A tryptophan near the end of a short helix is the landmark of this site on the ribonuclease VapC from Alphaproteobacteria. The binder was an 85-residue helical miniprotein.

Target sequence: MPIVIDCSVAANWCLPDEDEEVAGHALALVSVDGMLVPPLFWYELRNVLIVGERRQRIEAADVAAALRLVAALPTRVEPAHDETLLLGLARSYLLSVYDAAYLELAKRTRSPLATLDRTLRRAAAAEAVEVVT

Starting binder: GKKVVEKLEEELEAVEEEIEDKGDDDIDEALLAKVLAFMKRVAQKIADLLKNDPSGKERLKKLYKMFFKIWKLLLRVHRYLAKRQ

Predicted starting complex, target first:
Amino acid sequence: MPIVIDCSVAANWCLPDEDEEVAGHALALVSVDGMLVPPLFWYELRNVLIVGERRQRIEAADVAAALRLVAALPTRVEPAHDETLLLGLARSYLLSVYDAAYLELAKRTRSPLATLDRTLRRAAAAEAVEVVT
Amino acid sequence: GKKVVEKLEEELEAVEEEIEDKGDDDIDEALLAKVLAFMKRVAQKIADLLKNDPSGKERLKKLYKMFFKIWKLLLRVHRYLAKRQ
């Protein structure tokens, strides 16, 4: 069963000074079962990497390396969403639509979710979505 | 069980030393292939433990940490290879 990965976890994989245990667990599970992401994941990841480069945390070579490695992970991109569920989750838990997109995907597909965002973790628990720990 | 994880930890230390001992100019596709092969072996052990050992949580935790360390080493290797292009 693939794991829904949000950008907070993927950023932790890619940035040299971030080393959260949950992100490492998620990475290992993804290597076995694959990851499931909405299309916005790729734009969010690129934004985090470009911001990191602009802030001189990483160089352009690091951005290229990170994108190459993440692209090599077993990945399913799910372009569809349930609009009623998406907006309902955003309203109920005061999530950005971007954060709600990961929770909607995990809930609709009955997939586990990995996130470092505390608000999103609490919303997932309230929705009986399994959270990677 | 535990002896396999200890051997993998020793191999990780050796790979880390090899990468540190090689200067940027000596990092190559062979080193990349070696790190990738090692990552695959650790991933296979994780998969085996998830299927076969309900009491293996401490070993899984160690393997998850190793896997993430190997991933970070891959980032460094890929960074150096990208700089040459």
């Amino acid at each position: 069963m693939p794991i829904v990965i949000d950008c907070s976890v993927a950023a932790n994989w890619c940035l040299p000074d971030e080393d959260e245990e949950v992100a490492g667990h998620a990475l290992a599970l993804v290597s076995v079962d694959g990851m499931l992401v909405p299309p916005l994941f790729w734009y969010e990841l690129r934004n985090v990497l470009i911001v990191g480069e602009r802030r001189q945390r990483i160089e352009a070579a690091d951005v290229a390396a990170a994108l190459r490695l993440v692209a090599a992970l077993p990945t399913r991109v799910e372009p569809a969403h349930d609009e009623t569920l998406l907006l309902g989750l955003a309203r109920s838990y005061l999530l950005s639509v971007y954060d709600a997109a990961y929770l909607e995907l995990a809930k609709r597909t009955r997939s586990p979710l990995a996130t470092l965002d505390r608000t999103l973790r609490r919303a997932a628990a309230a929705e009986a979505v399994e959270v990677v720990t | 069980g535990k002896k396999v994880v200890e051997k993998l930890e020793e191999e990780l230390e050796a790979v880390e030393e090899e990468i540190e001992d090689k200067g940027d100019d000596d990092i190559d596709e062979a080193l990349l292939a070696k790190v990738l092969a090692f990552m695959k072996r650790v991933a296979q052990k994780i998969a085996d433990l998830l299927k076969n050992d309900p009491s293996g949580k401490e070993r899984l935790k160690k393997l998850y940490k190793m896997f993430f360390k190997i991933w970070k080493l891959l980032l460094r290797v890929h960074r150096y290879l990208a700089k040459r292009q």

The structures and binding effects described here were all calculated, and none was measured.

The binder laid its third helix across that tryptophan, target W13, and the surrounding nonpolar surface. Binder F67, F68, W71 and L75 supplied much of the contact, K72 reached the target backbone, and R79 and K83 met an acidic patch. Each design was made from the best so far, called the reference, and compared with it.

## Design 1

The binder was changed by L75F, and binding was predicted to suffer. Binder L75 sat against target C14, A65, A66 and L69. Phenylalanine kept those neighbours and reached D62 as well, so no contact was missing. The rigid ring may simply have fitted less comfortably.

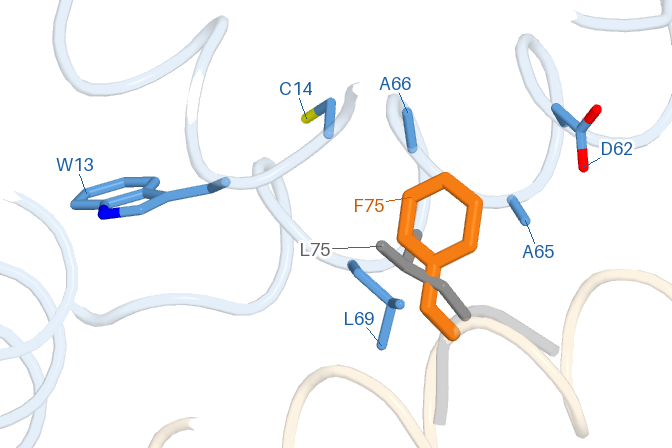
L75F near target C14, D62, A66 and L69, with the old side chain gray, the new one orange and the target blue. In every panel, a dashed line is a polar contact in that particular model; the text goes by what most predictions agree on, which may be fewer bonds.

## Design 2

Relative to the reference, A47V+R79Q greatly reduced predicted binding. On the binder's second helix, valine met target V32 as alanine had. On the third, R79 had formed salt bridges with target E59 and D62, whereas glutamine reached only D62, with a hydrogen bond. The lost charge was the likelier cause, though valine could have contributed.

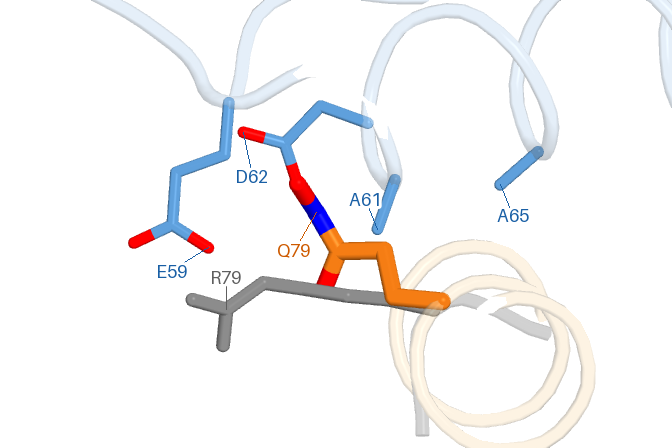
R79Q beside target E59, A61 and D62.

## Design 3

K65Q+F68W came out as a probable large impairment in the model. Binder K65 had only grazed target E21, and glutamine made no lasting contact. Binder F68 had nestled among target W13, D19, A23, G24 and L27, and tryptophan lost D19 and L27. Binder K72 also lost its bond to target N12, suggesting that the larger ring disturbed its surroundings.

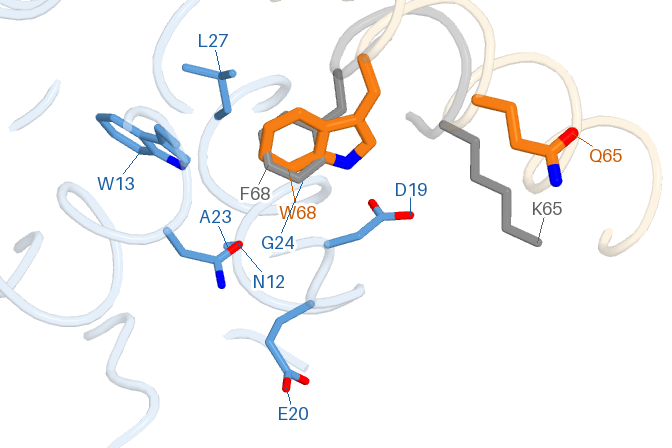
F68W and K65Q, with target W13, D19, G24 and L27.

## Design 4

L50V+R79M rendered the binder far less potent in the prediction. Binder L50, on the second helix, gave up a marginal contact with target L29. Methionine at 79 still touched target D62 but could form no salt bridges. This again pointed to the arginine's charge, without isolating it.

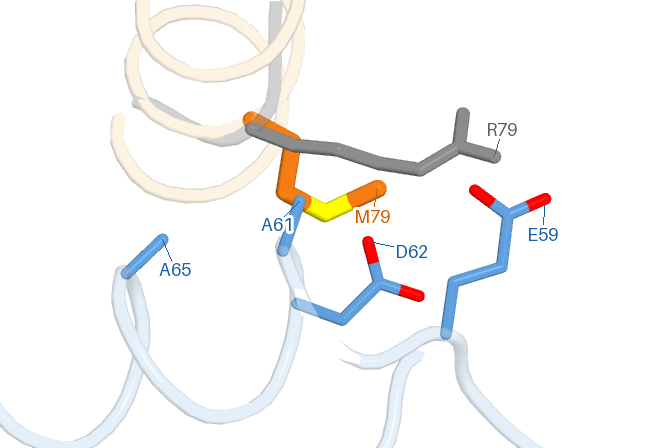
R79M facing target E59 and D62.

## Design 5

Basically, F67Y left computed binding where it was. Either ring rested against target L27, A28 and S31, and the added hydroxyl found no partner. A salt bridge from binder K61 to target E21 disappeared at no evident net cost.

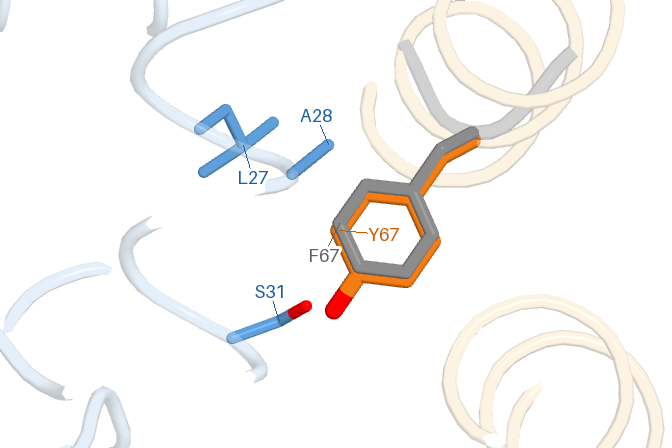
F67Y against target L27, A28 and S31.

## Design 6

The binder with F68N was a much weaker predicted hit than the reference. Of the phenylalanine's neighbours on the target, asparagine kept only G24, and binder K72 lost its bonds to the backbone of target N12 and W13. A small polar side chain apparently neither filled the hollow nor supported the nearby lysine.

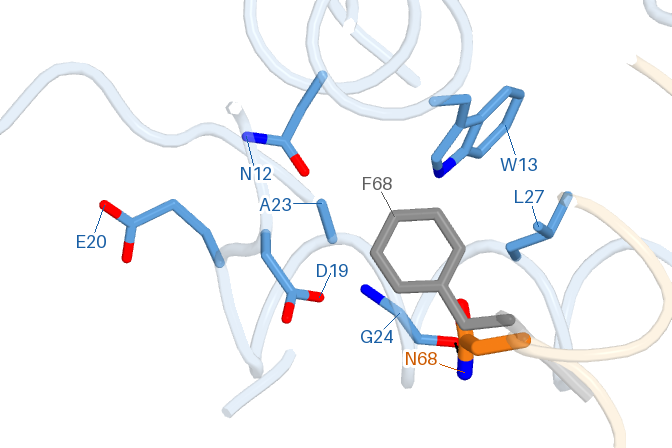
F68N among target W13, D19, G24 and L27.

## Design 7

With H78Q, what followed was an enhancement of predicted binding. Binder H78, late in the third helix, had touched target A65, R68 and L69. Glutamine dropped L69, and binder L75 lost target A65, so the contacts did not explain the gain. Perhaps a flexible chain suited this spot better than a ring. H78Q was carried forward in the new reference.

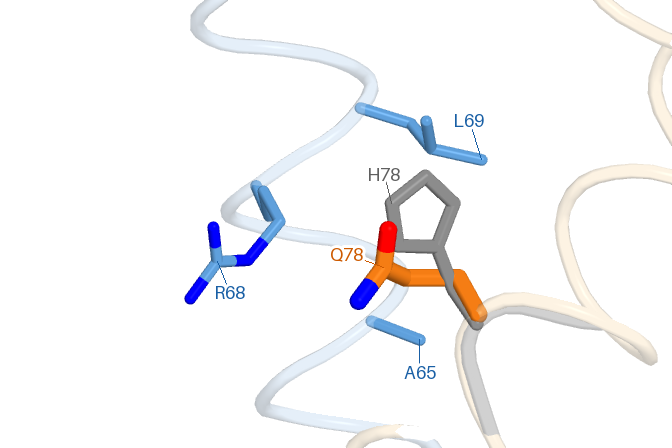
H78Q beside target A65, R68 and L69.

## Design 8

What E6R+F68L did to modelled binding was reduce it sharply. Binder position 6, on the first helix, had no stable contact with either side chain. Leucine at 68 kept target W13, D19 and G24 but fell short of A23 and L27, making it the more plausible culprit.

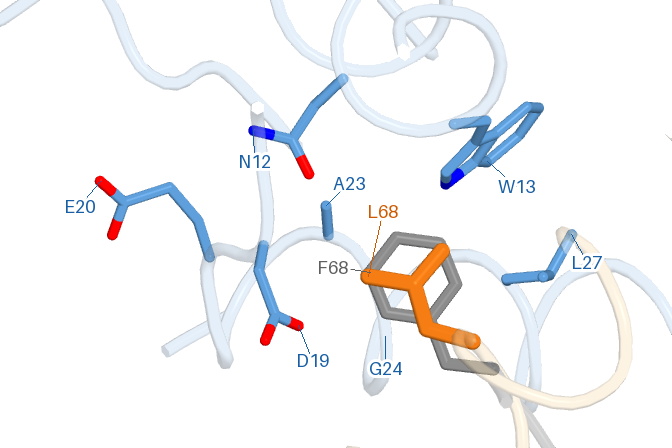
F68L with target W13, A23, G24 and L27.

## Design 9

F68W+K72E was, by computation, a probable heavy loss. Tryptophan again missed target L27, and this time A23. Binder K72 had donated hydrogen bonds to the backbone of target N12, W13, L15 and E18, where a helix runs out into a loop. Glutamate cannot donate to carbonyl oxygens, and it lost all steady contact. Either mutation could have done the damage.

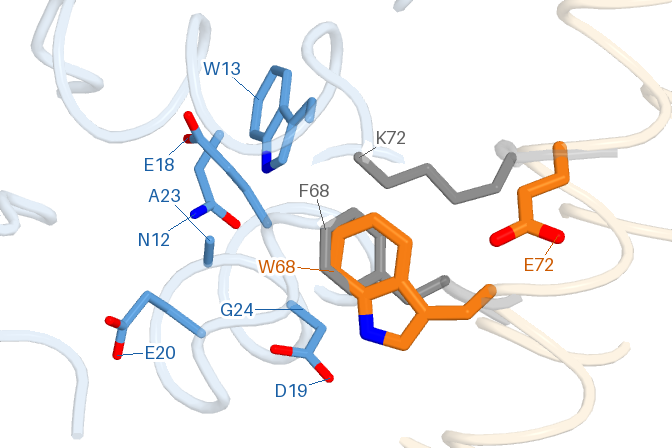
F68W and K72E near target N12, W13, E18 and D19.

## Design 10

F68L alone rendered the binder much less potent, as modelled. Contact with target A23 and L27 vanished again, and a new hydrogen bond from binder Y64 to target H25 did not compensate. Leucine therefore sufficed to explain design 8. The hollow seemed to need phenylalanine's reach and flat shape as well as its hydrophobicity.

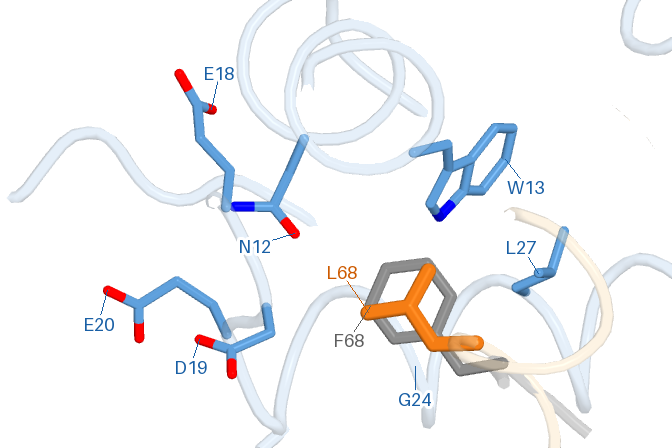
F68L beside target W13, D19, G24 and L27.

## Design 11

Q85N pushed expected binding essentially nowhere. This was the binder's last residue, beyond the third helix, and neither amide held any contact with the target.

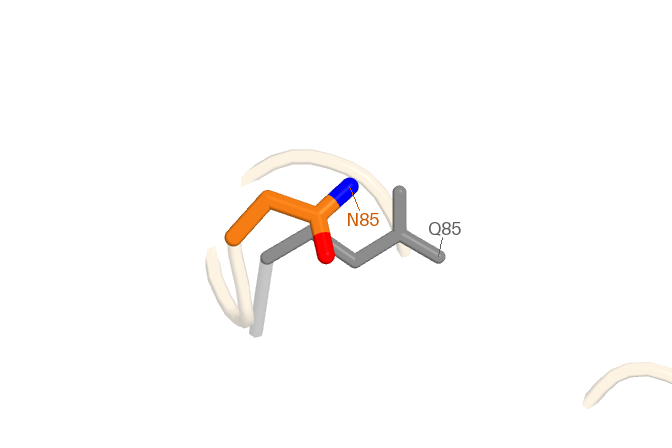
Q85N, with no target residue near enough to draw.

## Design 12

The binder with E6R+L32F was a comparable hit to the reference in the prediction. Position 6 remained clear of the target. Phenylalanine at 32, on the binder's second helix, newly reached target L69, and binder Q78 gained a hydrogen bond to target R68. The extra contacts brought no net benefit, and neither mutation was kept.

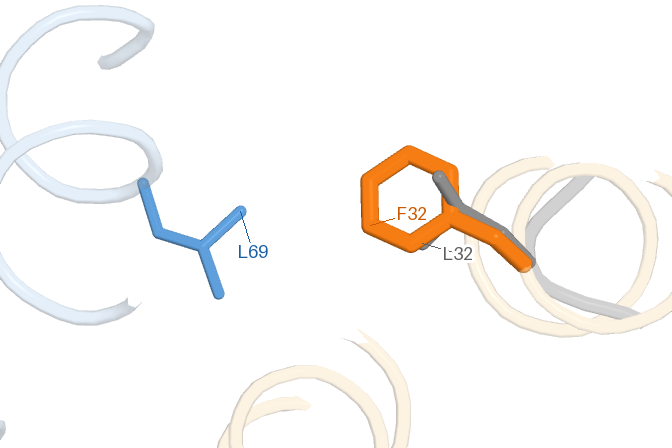
L32F next to target L69.

## Design 13

The binder was changed by K72A+Q78S, and computed binding was impaired. Alanine gave up all the lysine's backbone bonds, and binder F68 slipped from target W13, D19 and A23. Serine at 78 bonded to the backbone of target A65 and touched L69 instead of R68. The missing lysine was the natural suspect, but the effects could not be separated.

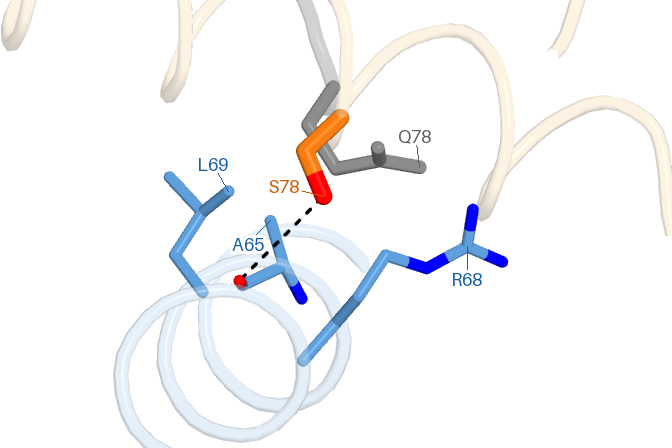
Q78S near target A65, R68 and L69.

## Design 14

Relative to the reference, Q78M+A82I improved predicted binding. Binder A82, near the end of the third helix, had only brushed target A61 and A64, whereas isoleucine settled against both and A65. Methionine at 78 kept target A65 and left R68, while binder L75 regained A65. Larger nonpolar side chains plausibly covered this alanine-rich surface better, though neither earned the credit alone. Both were carried forward in the new reference.

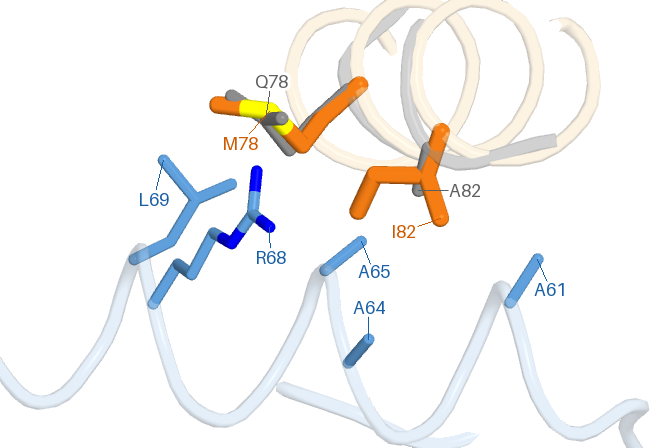
Q78M and A82I along target A61, A64 and A65.

## Design 15

F68L on this background was a probable impairment in the model, though milder than before. Leucine once more missed target A23 and L27, and binder K72 lost its bond to target W13. The new residues at 78 and 82 may have cushioned the loss.

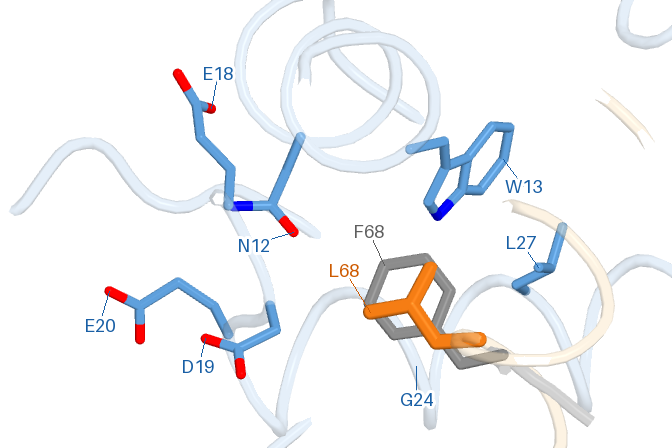
F68L amid target W13, D19, G24 and L27.

## Design 16

K72Y made the binder less potent by prediction. Tyrosine bonded to the backbone of target N12 but abandoned W13, L15 and E18. This isolated position 72, and suggested that a neutral hydroxyl was a poor substitute for a charged amine able to serve several carbonyls at once.

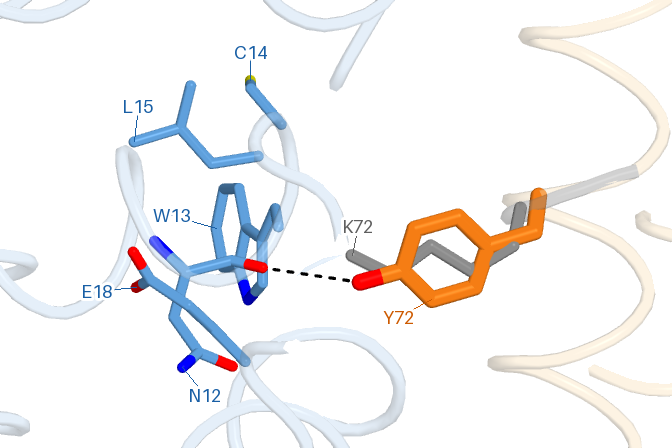
K72Y by target N12, W13, L15 and E18.

## Design 17

Basically, F68Y did not shift predicted binding. Tyrosine preserved every contact of the phenylalanine, including target A23 and L27, and added hydrogen bonds to target N12 and W13. These may only have repaid the cost of taking the hydroxyl out of water. The reference kept F68.

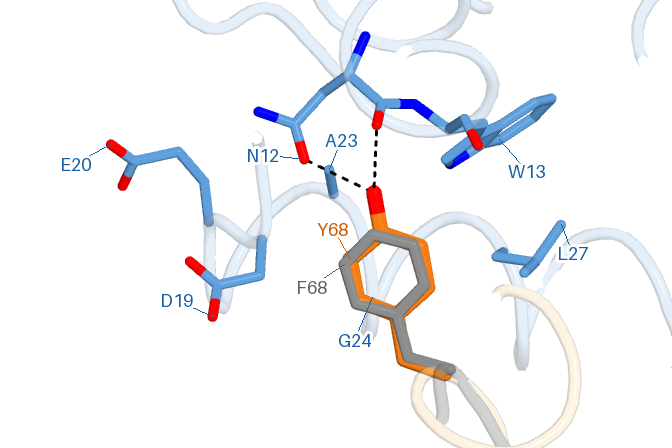
F68Y among target N12, W13, A23 and L27.

## Design 18

The binder with F67M was a weaker computed hit than the reference. Methionine retained target L27 and A28 but lost S31, while binder F68 lost target L27 and binder K72 lost target E18. Since tyrosine had been tolerated, a broad ring here probably helped seat the helix.

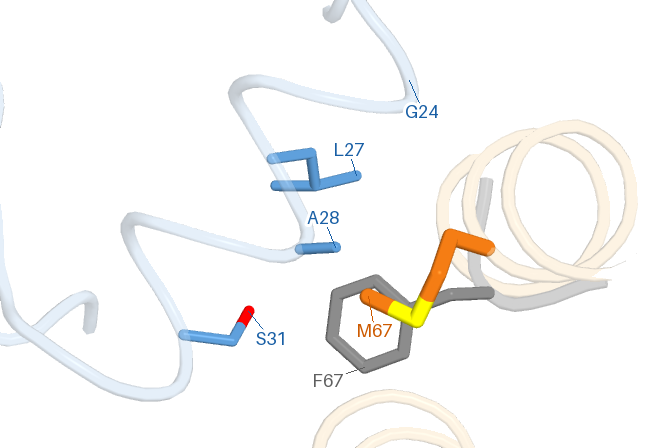
F67M against target L27, A28 and S31.

## What the target wants

The best binder overall was design 14, which differed from the start by H78M+A82I and was predicted to bind better, with a confidently modelled interface.

Final binder: GKKVVEKLEEELEAVEEEIEDKGDDDIDEALLAKVLAFMKRVAQKIADLLKNDPSGKERLKKLYKMFFKIWKLLLRVMRYLIKRQ

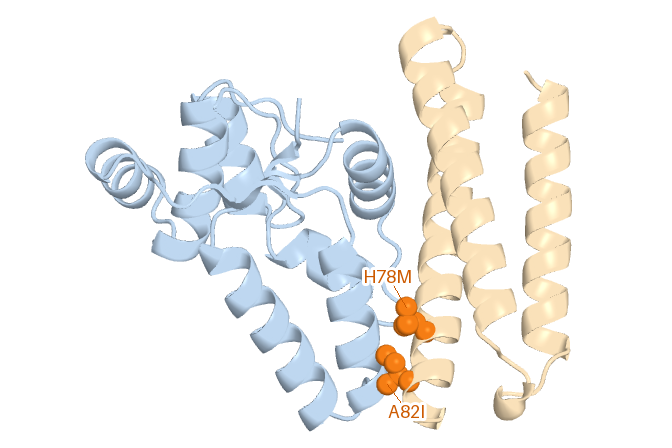
The final complex, with the target pale blue, the binder pale orange and the side chains changed from the start as orange spheres.

The predictions favored an aromatic centre on the binder's third helix. Position 68 needed phenylalanine or tyrosine, spanning target W13 to L27. Leucine and asparagine were poor there, as were both designs containing tryptophan. Position 67 likewise preferred phenylalanine or tyrosine to methionine, while 75 did better with leucine than phenylalanine. Binder W71 bonded to the backbone of target W13 and lay against L27, L69, V70 and L73, but was never varied.

Around that centre, the predictions favored lysine at 72 for the target backbone from N12 to E18, and arginine at 79 for target E59 and D62, although R79 was only replaced alongside other mutations. They also favored methionine at 78 together with isoleucine at 82 over the target's alanines. The changes to avoid were removing those positive charges and shrinking or enlarging the ring system at 68, and extra contacts alone did not guarantee a predicted gain.